A leucine on a loop, flanked by backbone groups available for hydrogen bonding, marked this site on a bacterial enamine deaminase. Beside it ran a helix bearing both nonpolar and charged side chains.

Target sequence: MTAIVPDGHSKPIGLYSPGVALSVSATDRLVFVSGQVATDDQGNVLAPGDAGAQAEIVFERIRQVLNGAGGDLADLVNLVIYVHDVARDFKAVSTVRNRVLSRPAPASTLVEVSRLAEEGCLVEISGIAVVSGDGARQVR

Starting minibinder, 83 residues: MSREEKLRESYKARLREEIERLEEAGDDEEAREKALAKAGVLLAFLKTGAKPNLTSEEGALFNEIYSIAKKGDLEELQKYADE

Folding the sequences together gives this model.
């Protein structure tokens, strides 16, 4: 995966690429990861009031989905990050993302939303990965 | 080894890494908070079966364990890492 950084592009405020490009082979799989939130199977929030911990939980769930497809977080090419209160929680969420991702970083959008579907959820993340048919990447 | 056993071993290894970061952080409050948050989540997953879907009973246990782990007792965290 190659980062695309046009001349004069503003400096990113986190670990993300303005764009990414990659060649795909016939054995590669596109993996679409539905938005993940930090809840139990009844929709009760995990780590209530703690956006950093919720982001850790969310990335672990993304990893588990990718592991089921033979991939890992390093295979992510795109993320969309929804945060309930950016002013309060941006730093905590961004810190977790920057720590769990590798370079070159996926293309990413982070936005504030007035509500997430489940009460008490502070962050939701969806993503797209490209997983090689010939092997799975290991997360350190 | 089963997929579940592999995932559990992965959480144990990653928890030990975070405990080492706690030991190395000293008085660096920001480094301690980062390591505690991650260690707490890993420990809570480890103690609720290291699986993506939790029942409401397991979710309540997850939250209880995370609260205890977040208090940062290094000897207690190390005990759970060695289990």
């Amino acid at each position: 995966m190659t980062a695309i950084v046009p001349d004069g592009h503003s400096k990113p405020i986190g670990l993300y690429s303005p764009g990414v490009a990659l060649s795909v082979s016939a054995t590669d799989r596109l993996v679409f990861v539905s938005g993940q939130v930090a809840t139990d199977d009844q929709g009760n929030v995990l780590a209530p009031g703690d956006a950093g911990a919720q982001a850790e939980i969310v990335f672990e769930r993304i990893r588990q989905v990718l592991n089921g497809a033979g991939g890992d977080l390093a295979d992510l090419v795109n993320l969309v990050i929804y945060v309930h209160d950016v002013a309060r929680d941006f730093k905590a969420v961004s810190t977790v993302r920057n720590r769990v991702l590798s370079r070159p970083a996926p293309a990413s959008t982070l936005v504030e939303v007035s509500r997430l579907a489940e009460e008490g959820c502070l962050v939701e993340i969806s993503g797209i990965a490209v997983v090689s048919g010939d092997g799975a990447r290991q997360v350190r | 080894m089963s997929r579940e056993e592999k995932l559990r071993e992965s959480y144990k290894a990653r928890l030990r890494e975070e405990i080492e970061r706690l030991e190395e952080a000293g008085d660096d409050e920001e480094a301690r908070e980062k390591a505690l948050a991650k260690a707490g989540v890993l420990l809570a997953f480890l103690k609720t079966g290291a699986k993506p879907n939790l029942t409401s009973e397991e979710g309540a246990l997850f939250n209880e364990i995370y609260s205890i782990a977040k208090k940062g007792d290094l000897e207690e965290l190390q005990k759970y890492a060695d289990e």

Every structure and every effect on binding described here was computed, not measured.

In the starting model, binder Val41, Phe45, Phe62 and Tyr66 covered the target's Leu46, Ala47, Ala53 and Ile57. Binder Leu54 and Asn63 met the backbone of the target loop, while the binder's first helix faced target Glu60, Gln64 and Arg99. This design served as the first lead.

Trial 1 combined p.Glu18Gln, p.Arg21Trp and p.Lys38Glu in the binder. Glu18 had formed a salt bridge with target Arg99, Arg21 lay near that arginine, and Lys38 rested against it and target Glu56. Predicted affinity fell. None of the new residues held a steady contact, so the lost bridge and packing may have outweighed any relief of charge repulsion.

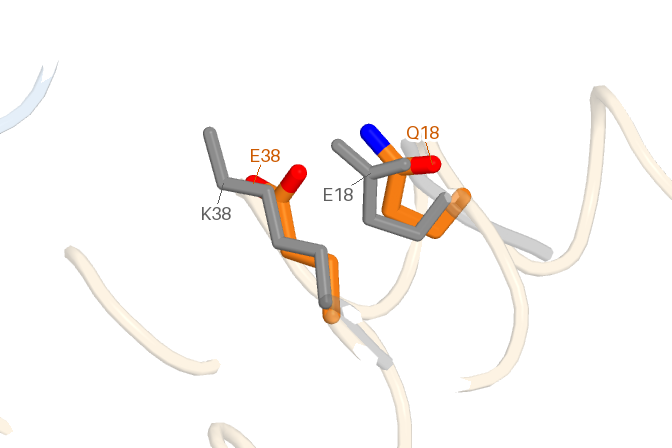
Close-up of p.Lys38Glu and p.Glu18Gln, with old side chains gray and new ones orange; target residues, blue elsewhere, are too distant to appear. Throughout, dashed lines are the polar contacts of just the one model drawn; only those that persist from model to model count as bonds in the text.

Trial 2 made p.Val41Met in the second helix, where valine touched target Ala53, Glu56 and Ile57. The variant was a poorer predicted binder. Methionine kept the contacts with Ala53 and Glu56 but lost Ile57, suggesting that a compact, branched side chain fitted this surface better.

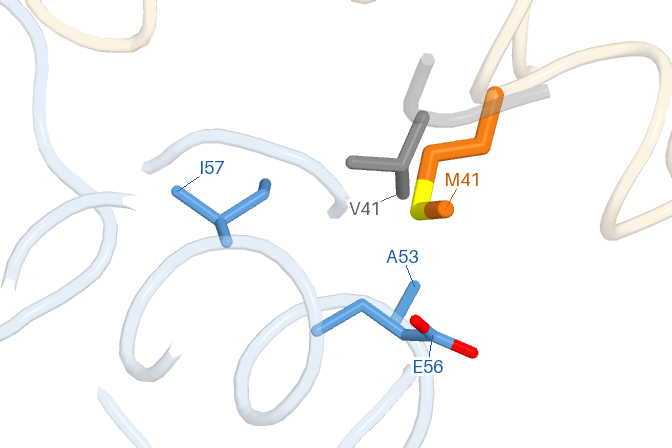
The p.Val41Met substitution beside target Ala53, Glu56 and Ile57.

Trial 3 brought together p.Tyr11Gln, p.Lys34Ser and p.Asn63Met. Tyr11 had hydrogen-bonded to target Gln64, and Lys34 met target Thr95 and Arg99. Asn63 lay against target Leu46 and hydrogen-bonded to the backbone of neighboring Val45 and Ala47. The set was computed to be strongly unfavorable. No reliable binding pose emerged, and the three effects could not be separated.

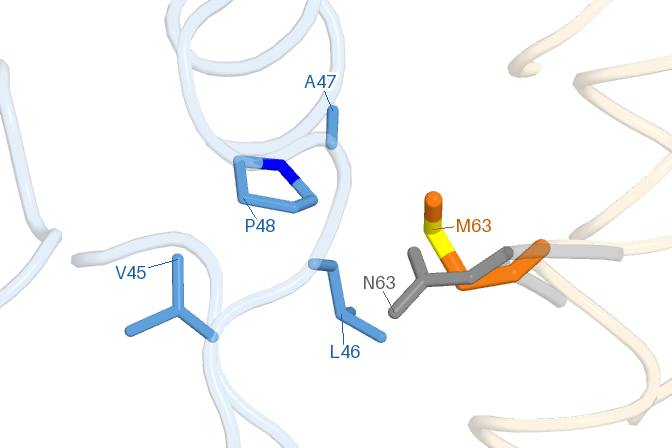
The p.Asn63Met substitution with target Val45, Leu46, Ala47 and Pro48.

Trial 4 tested p.Asn63Met alone, against the same target loop. Predicted affinity fell sharply, and again the binder could not be placed with confidence. This substitution was therefore sufficient for a large loss, probably because methionine cannot reproduce the hydrogen bonds between an amide and the target backbone.

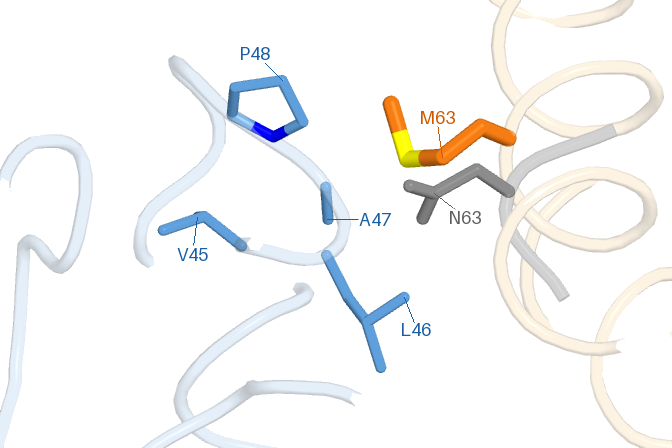
The single substitution p.Asn63Met beside target Val45 through Pro48.

Trial 5 introduced p.Glu18Asp, p.Gly59Lys and p.Asn63Tyr, altering the partner of target Arg99, a glycine that grazed target Asp40 and Leu46, and the loop-binding asparagine. The result was expected to be a much weaker binder, and its pose was uncertain. Losing Asn63 could have accounted for this, although added bulk at position 59 may have contributed.

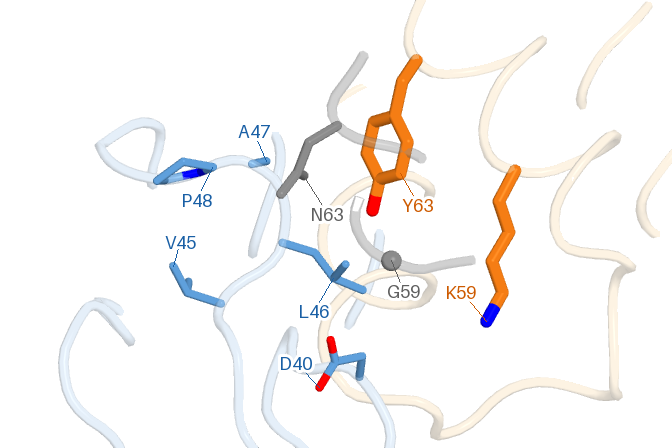
The p.Asn63Tyr and p.Gly59Lys substitutions, overlaid on the earlier pose near target Asp40 and Val45 through Pro48.

Trial 6 comprised p.Glu17Ala, p.Pro52Phe and p.Asn63Arg. Glu17 had no steady partner, Pro52 touched target Gln64 and made a backbone hydrogen bond with target Arg61, and Asn63 held the loop. These substitutions were expected to reduce affinity. Phe52 added packing against target Arg61 and Val65. The binder's new Arg63 bridged to target Asp40 and bonded to the Val45 backbone, but not to Ala47. The gains apparently did not repay that loss and others, including the salt bridge to target Arg99.

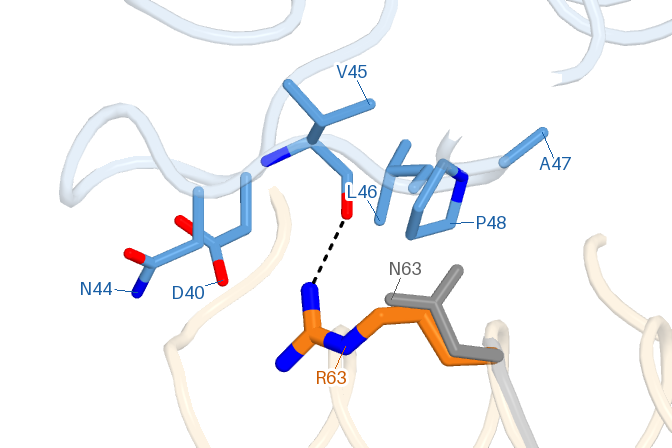
The p.Asn63Arg substitution with target Asp40 and Asn44 through Pro48.

Trial 7 applied p.Ala13Glu, p.Lys34Arg and p.Glu64Lys. Of the old residues, only Lys34 had steadily engaged the target, touching Thr95 and making a backbone hydrogen bond with Arg99. Predicted affinity rose, and the variant became the current lead. None of the new side chains made a steady contact. Instead the pose shifted, with binder Arg3 replacing Arg14 as the partner of target Glu60. The contacts did not clearly explain the gain.

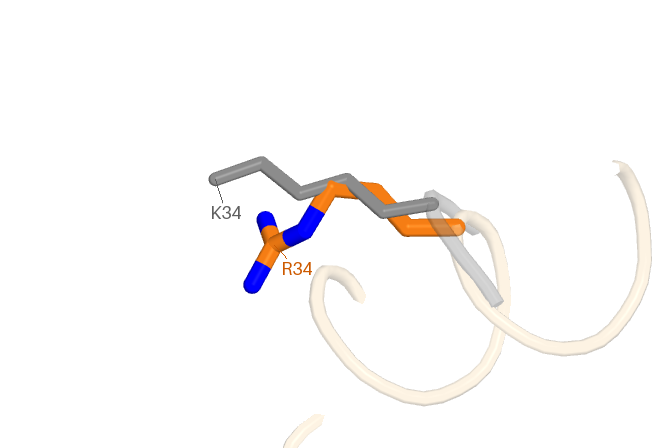
The p.Lys34Arg substitution in the new pose, with no target residue near enough to draw.

Trial 8 made p.Arg14Tyr, p.Phe45His and p.Phe62Trp. In the current lead, Arg14 bridged to target Glu56 and touched target Arg99, Phe45 covered target Glu56 and Ile57, and Phe62 just reached target Ala47. The variant was a far poorer predicted binder, with no dependable pose. A lost charge pair, a more polar ring at 45 and a larger ring at 62 were all plausible causes.

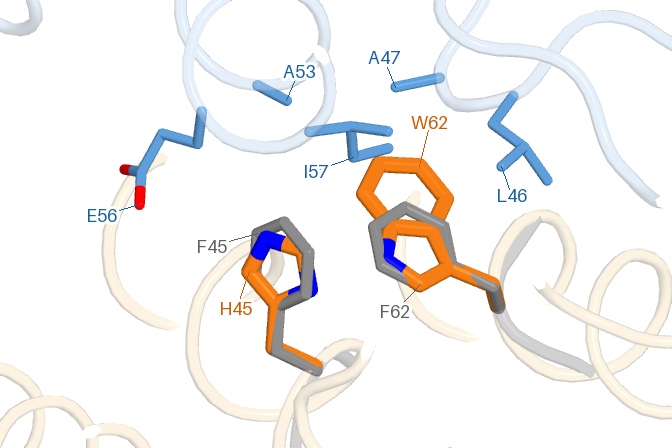
The p.Phe45His and p.Phe62Trp substitutions on the earlier pose, with target Leu46, Ala47, Ala53, Glu56 and Ile57.

Trial 9 joined p.Leu7Ala, p.Pro52Leu and p.Ser56Gln. Leu7 had touched target Glu60, Pro52 lay against target Ile57, Glu60 and Arg61, and Ser56 met target Asp41 and Gln42. The combination was computed to be highly unfavorable. In a shifted pose, Leu52 engaged target Arg61 and Gln64, but Ala7 lost contact and Gln56 only brushed the loop, perhaps loosening the interface at both places.

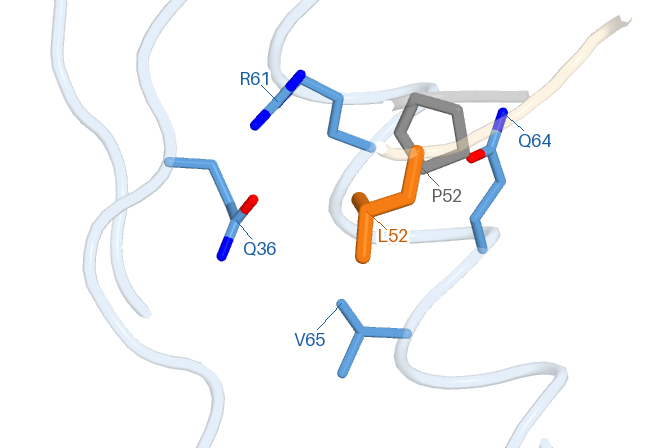
The p.Pro52Leu substitution with target Gln36, Arg61, Gln64 and Val65.

Trial 10 placed p.Ala37Thr in the second helix, where alanine had no steady contact. It was expected to enhance affinity and was carried forward. Threonine reached target Ala53, and the pose shifted to restore the contacts of binder Leu7 and Arg14 with target Gln64 and Glu60. The slightly larger side chain probably filled a small gap.

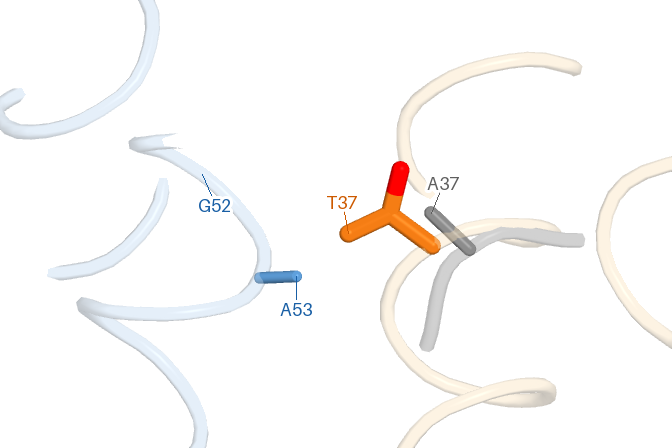
The p.Ala37Thr substitution beside target Gly52 and Ala53.

Trial 11 involved p.Glu30Thr, p.Arg34Lys and p.Phe62Asp. Glu30 had bridged to target Lys91, Arg34 now met target Thr95 and Arg99, and Phe62 sat on target Leu46 and Ile57. Predicted affinity fell steeply, and no trustworthy pose remained. A carboxylate facing that nonpolar patch seemed the likeliest cause, though it was not tested alone.

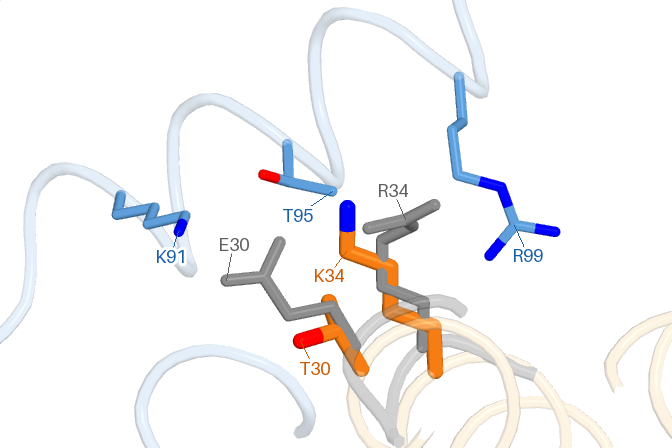
The p.Arg34Lys and p.Glu30Thr substitutions on the earlier pose, with target Lys91, Thr95 and Arg99.

Trial 12 combined p.Arg34Lys, p.Lys38Asn and p.Ser56Pro. Arg34 had contacted target Thr95 and Arg99, Lys38 touched target Glu56, and Ser56 touched target Gln42. This design was expected to be a much weaker binder. Pro56 retained its contact, whereas Lys34 and Asn38 held none, and binder Glu18 lost its salt bridge. Disengagement around target Arg99 may have been responsible.

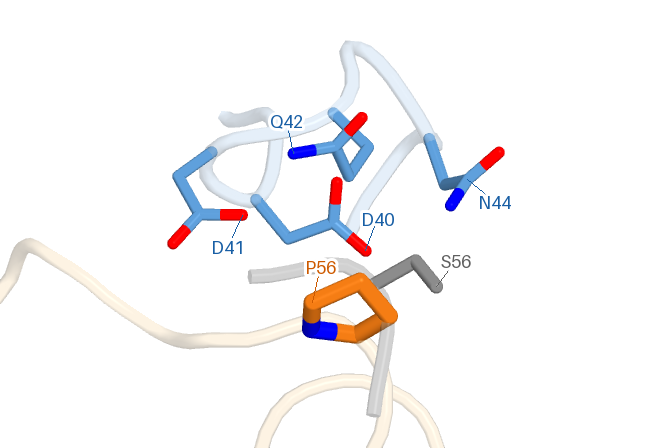
The p.Ser56Pro substitution with target Asp40, Asp41, Gln42 and Asn44.

Trial 13 tested p.Glu18Ala, p.Thr37Tyr and p.Gly59Ala. Glu18 had paired with target Arg99, Thr37 rested on target Ala53, and Gly59 skimmed target Asp40 and Leu46. Together the substitutions were expected to reduce affinity greatly, and the pose was unresolved. Tyrosine may have been too large for the space threonine occupied, but the other changes could also have mattered.

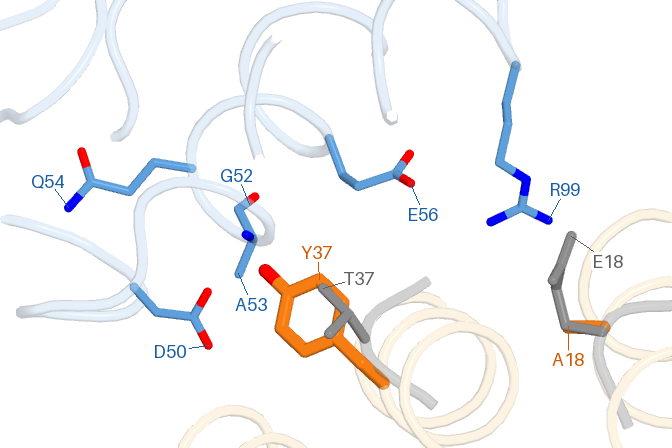
The p.Thr37Tyr and p.Glu18Ala substitutions on the earlier pose, with target residues including Gly52, Ala53, Glu56 and Arg99.

Trial 14 introduced p.Arg3Lys, p.Glu4Arg and p.Gly72Ala. Arg3 had hydrogen-bonded to target Gln64, while the other two lacked steady partners. The variant was a better predicted binder and became the current lead. None of its new residues held a steady target contact, so the interface offered no evident explanation.

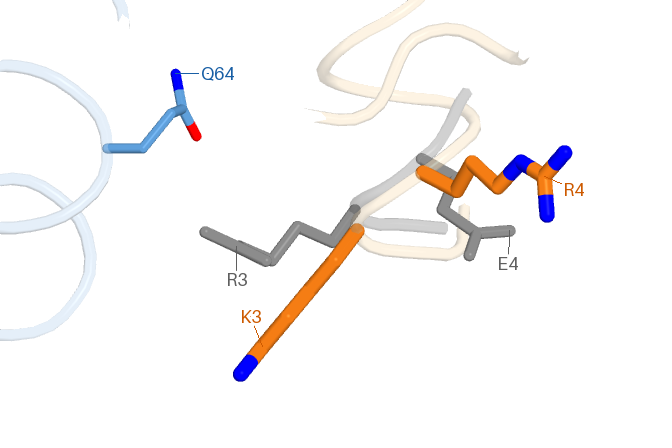
The p.Arg3Lys and p.Glu4Arg substitutions near target Gln64.

Trial 15 made p.Glu18Tyr, p.Arg21Met and p.Leu42Val. Glu18 had bridged to target Arg99 with binder Arg21 nearby, and Leu42 lightly touched target Glu60. Predicted affinity fell a long way. Tyr18 scarcely reached the arginine, Met21 and Val42 made no steady contact, and binder Pro52 lost its hydrogen bond with target Arg61. As in trial 1, removing the salt bridge may have contributed.

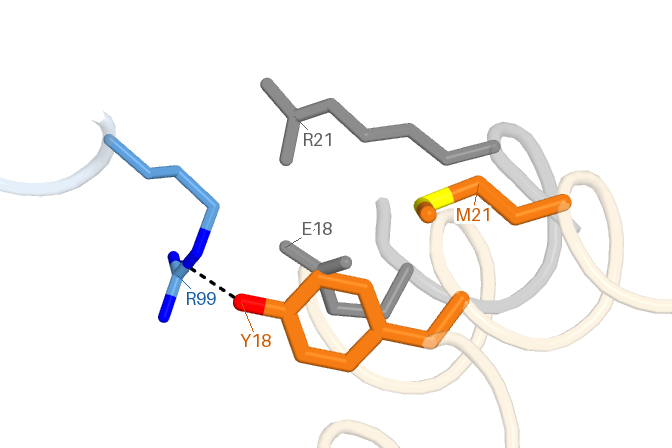
The p.Glu18Tyr and p.Arg21Met substitutions beside target Arg99.

Trial 16 examined p.Asn63Ile, replacing the amide that bonded to the backbone of target Val45 and Ala47. The substitution was computed to be unfavorable. Isoleucine still lay against target Leu46, but the hydrogen bonds disappeared and binder Tyr66 lost contact with target Ala47. Nonpolar packing alone seemed insufficient here.

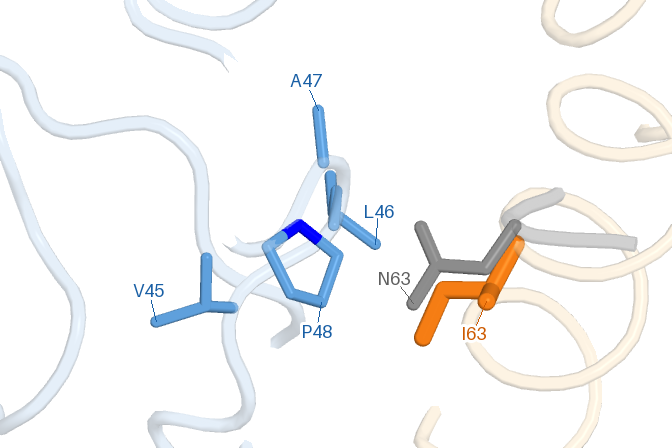
The p.Asn63Ile substitution with target Val45, Leu46, Ala47 and Pro48.

Trial 17 made p.Arg14Ala, removing a side chain that bridged to target Glu60 but also approached the like charge of target Arg63. Predicted affinity was essentially unchanged, and the current lead was kept. Ala14 had no steady contact, while binder Tyr11 now touched and hydrogen-bonded to target Glu60. That replacement, with less repulsion, may have offset the lost bridge.

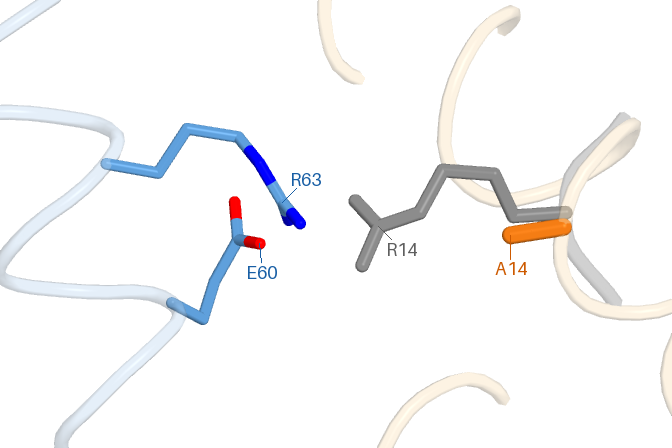
The p.Arg14Ala substitution beside target Glu60 and Arg63.

The best design overall came from trial 14 and was a far better predicted binder than the start. It carried p.Arg3Lys, p.Glu4Arg, p.Ala13Glu, p.Lys34Arg, p.Ala37Thr, p.Glu64Lys and p.Gly72Ala.

Final sequence: MSKREKLRESYKERLREEIERLEEAGDDEEARERALTKAGVLLAFLKTGAKPNLTSEEGALFNKIYSIAKKADLEELQKYADE

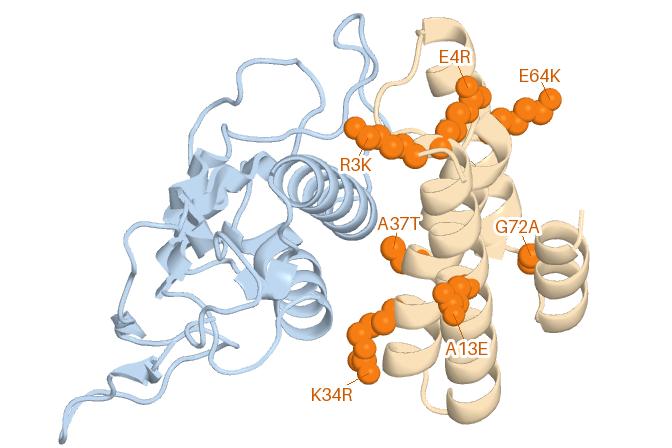
The final complex, with the target pale blue, the binder pale orange and the side chains that differ from the start as orange spheres.

The predictions most clearly favored asparagine at binder position 63, bonding to the backbone on either side of target Leu46, and compact, branched side chains at 37 and 41 against target Ala53. Around them, binder Phe45 and Phe62 covered target Ile57, binder Tyr66 bonded to target Asp50, and binder Pro52 and Leu54 supplied backbone hydrogen bonds. Support for keeping the phenylalanines, and for binder Glu18, Arg34 and Lys38 near target Arg99 and Glu56, came only from combined substitutions, whereas the salt bridge from binder Arg14 appeared dispensable. The predictions disfavored nonpolar replacements at binder position 63 and methionine at 41, and, less certainly, a bulky ring at 37 or a charge at 62.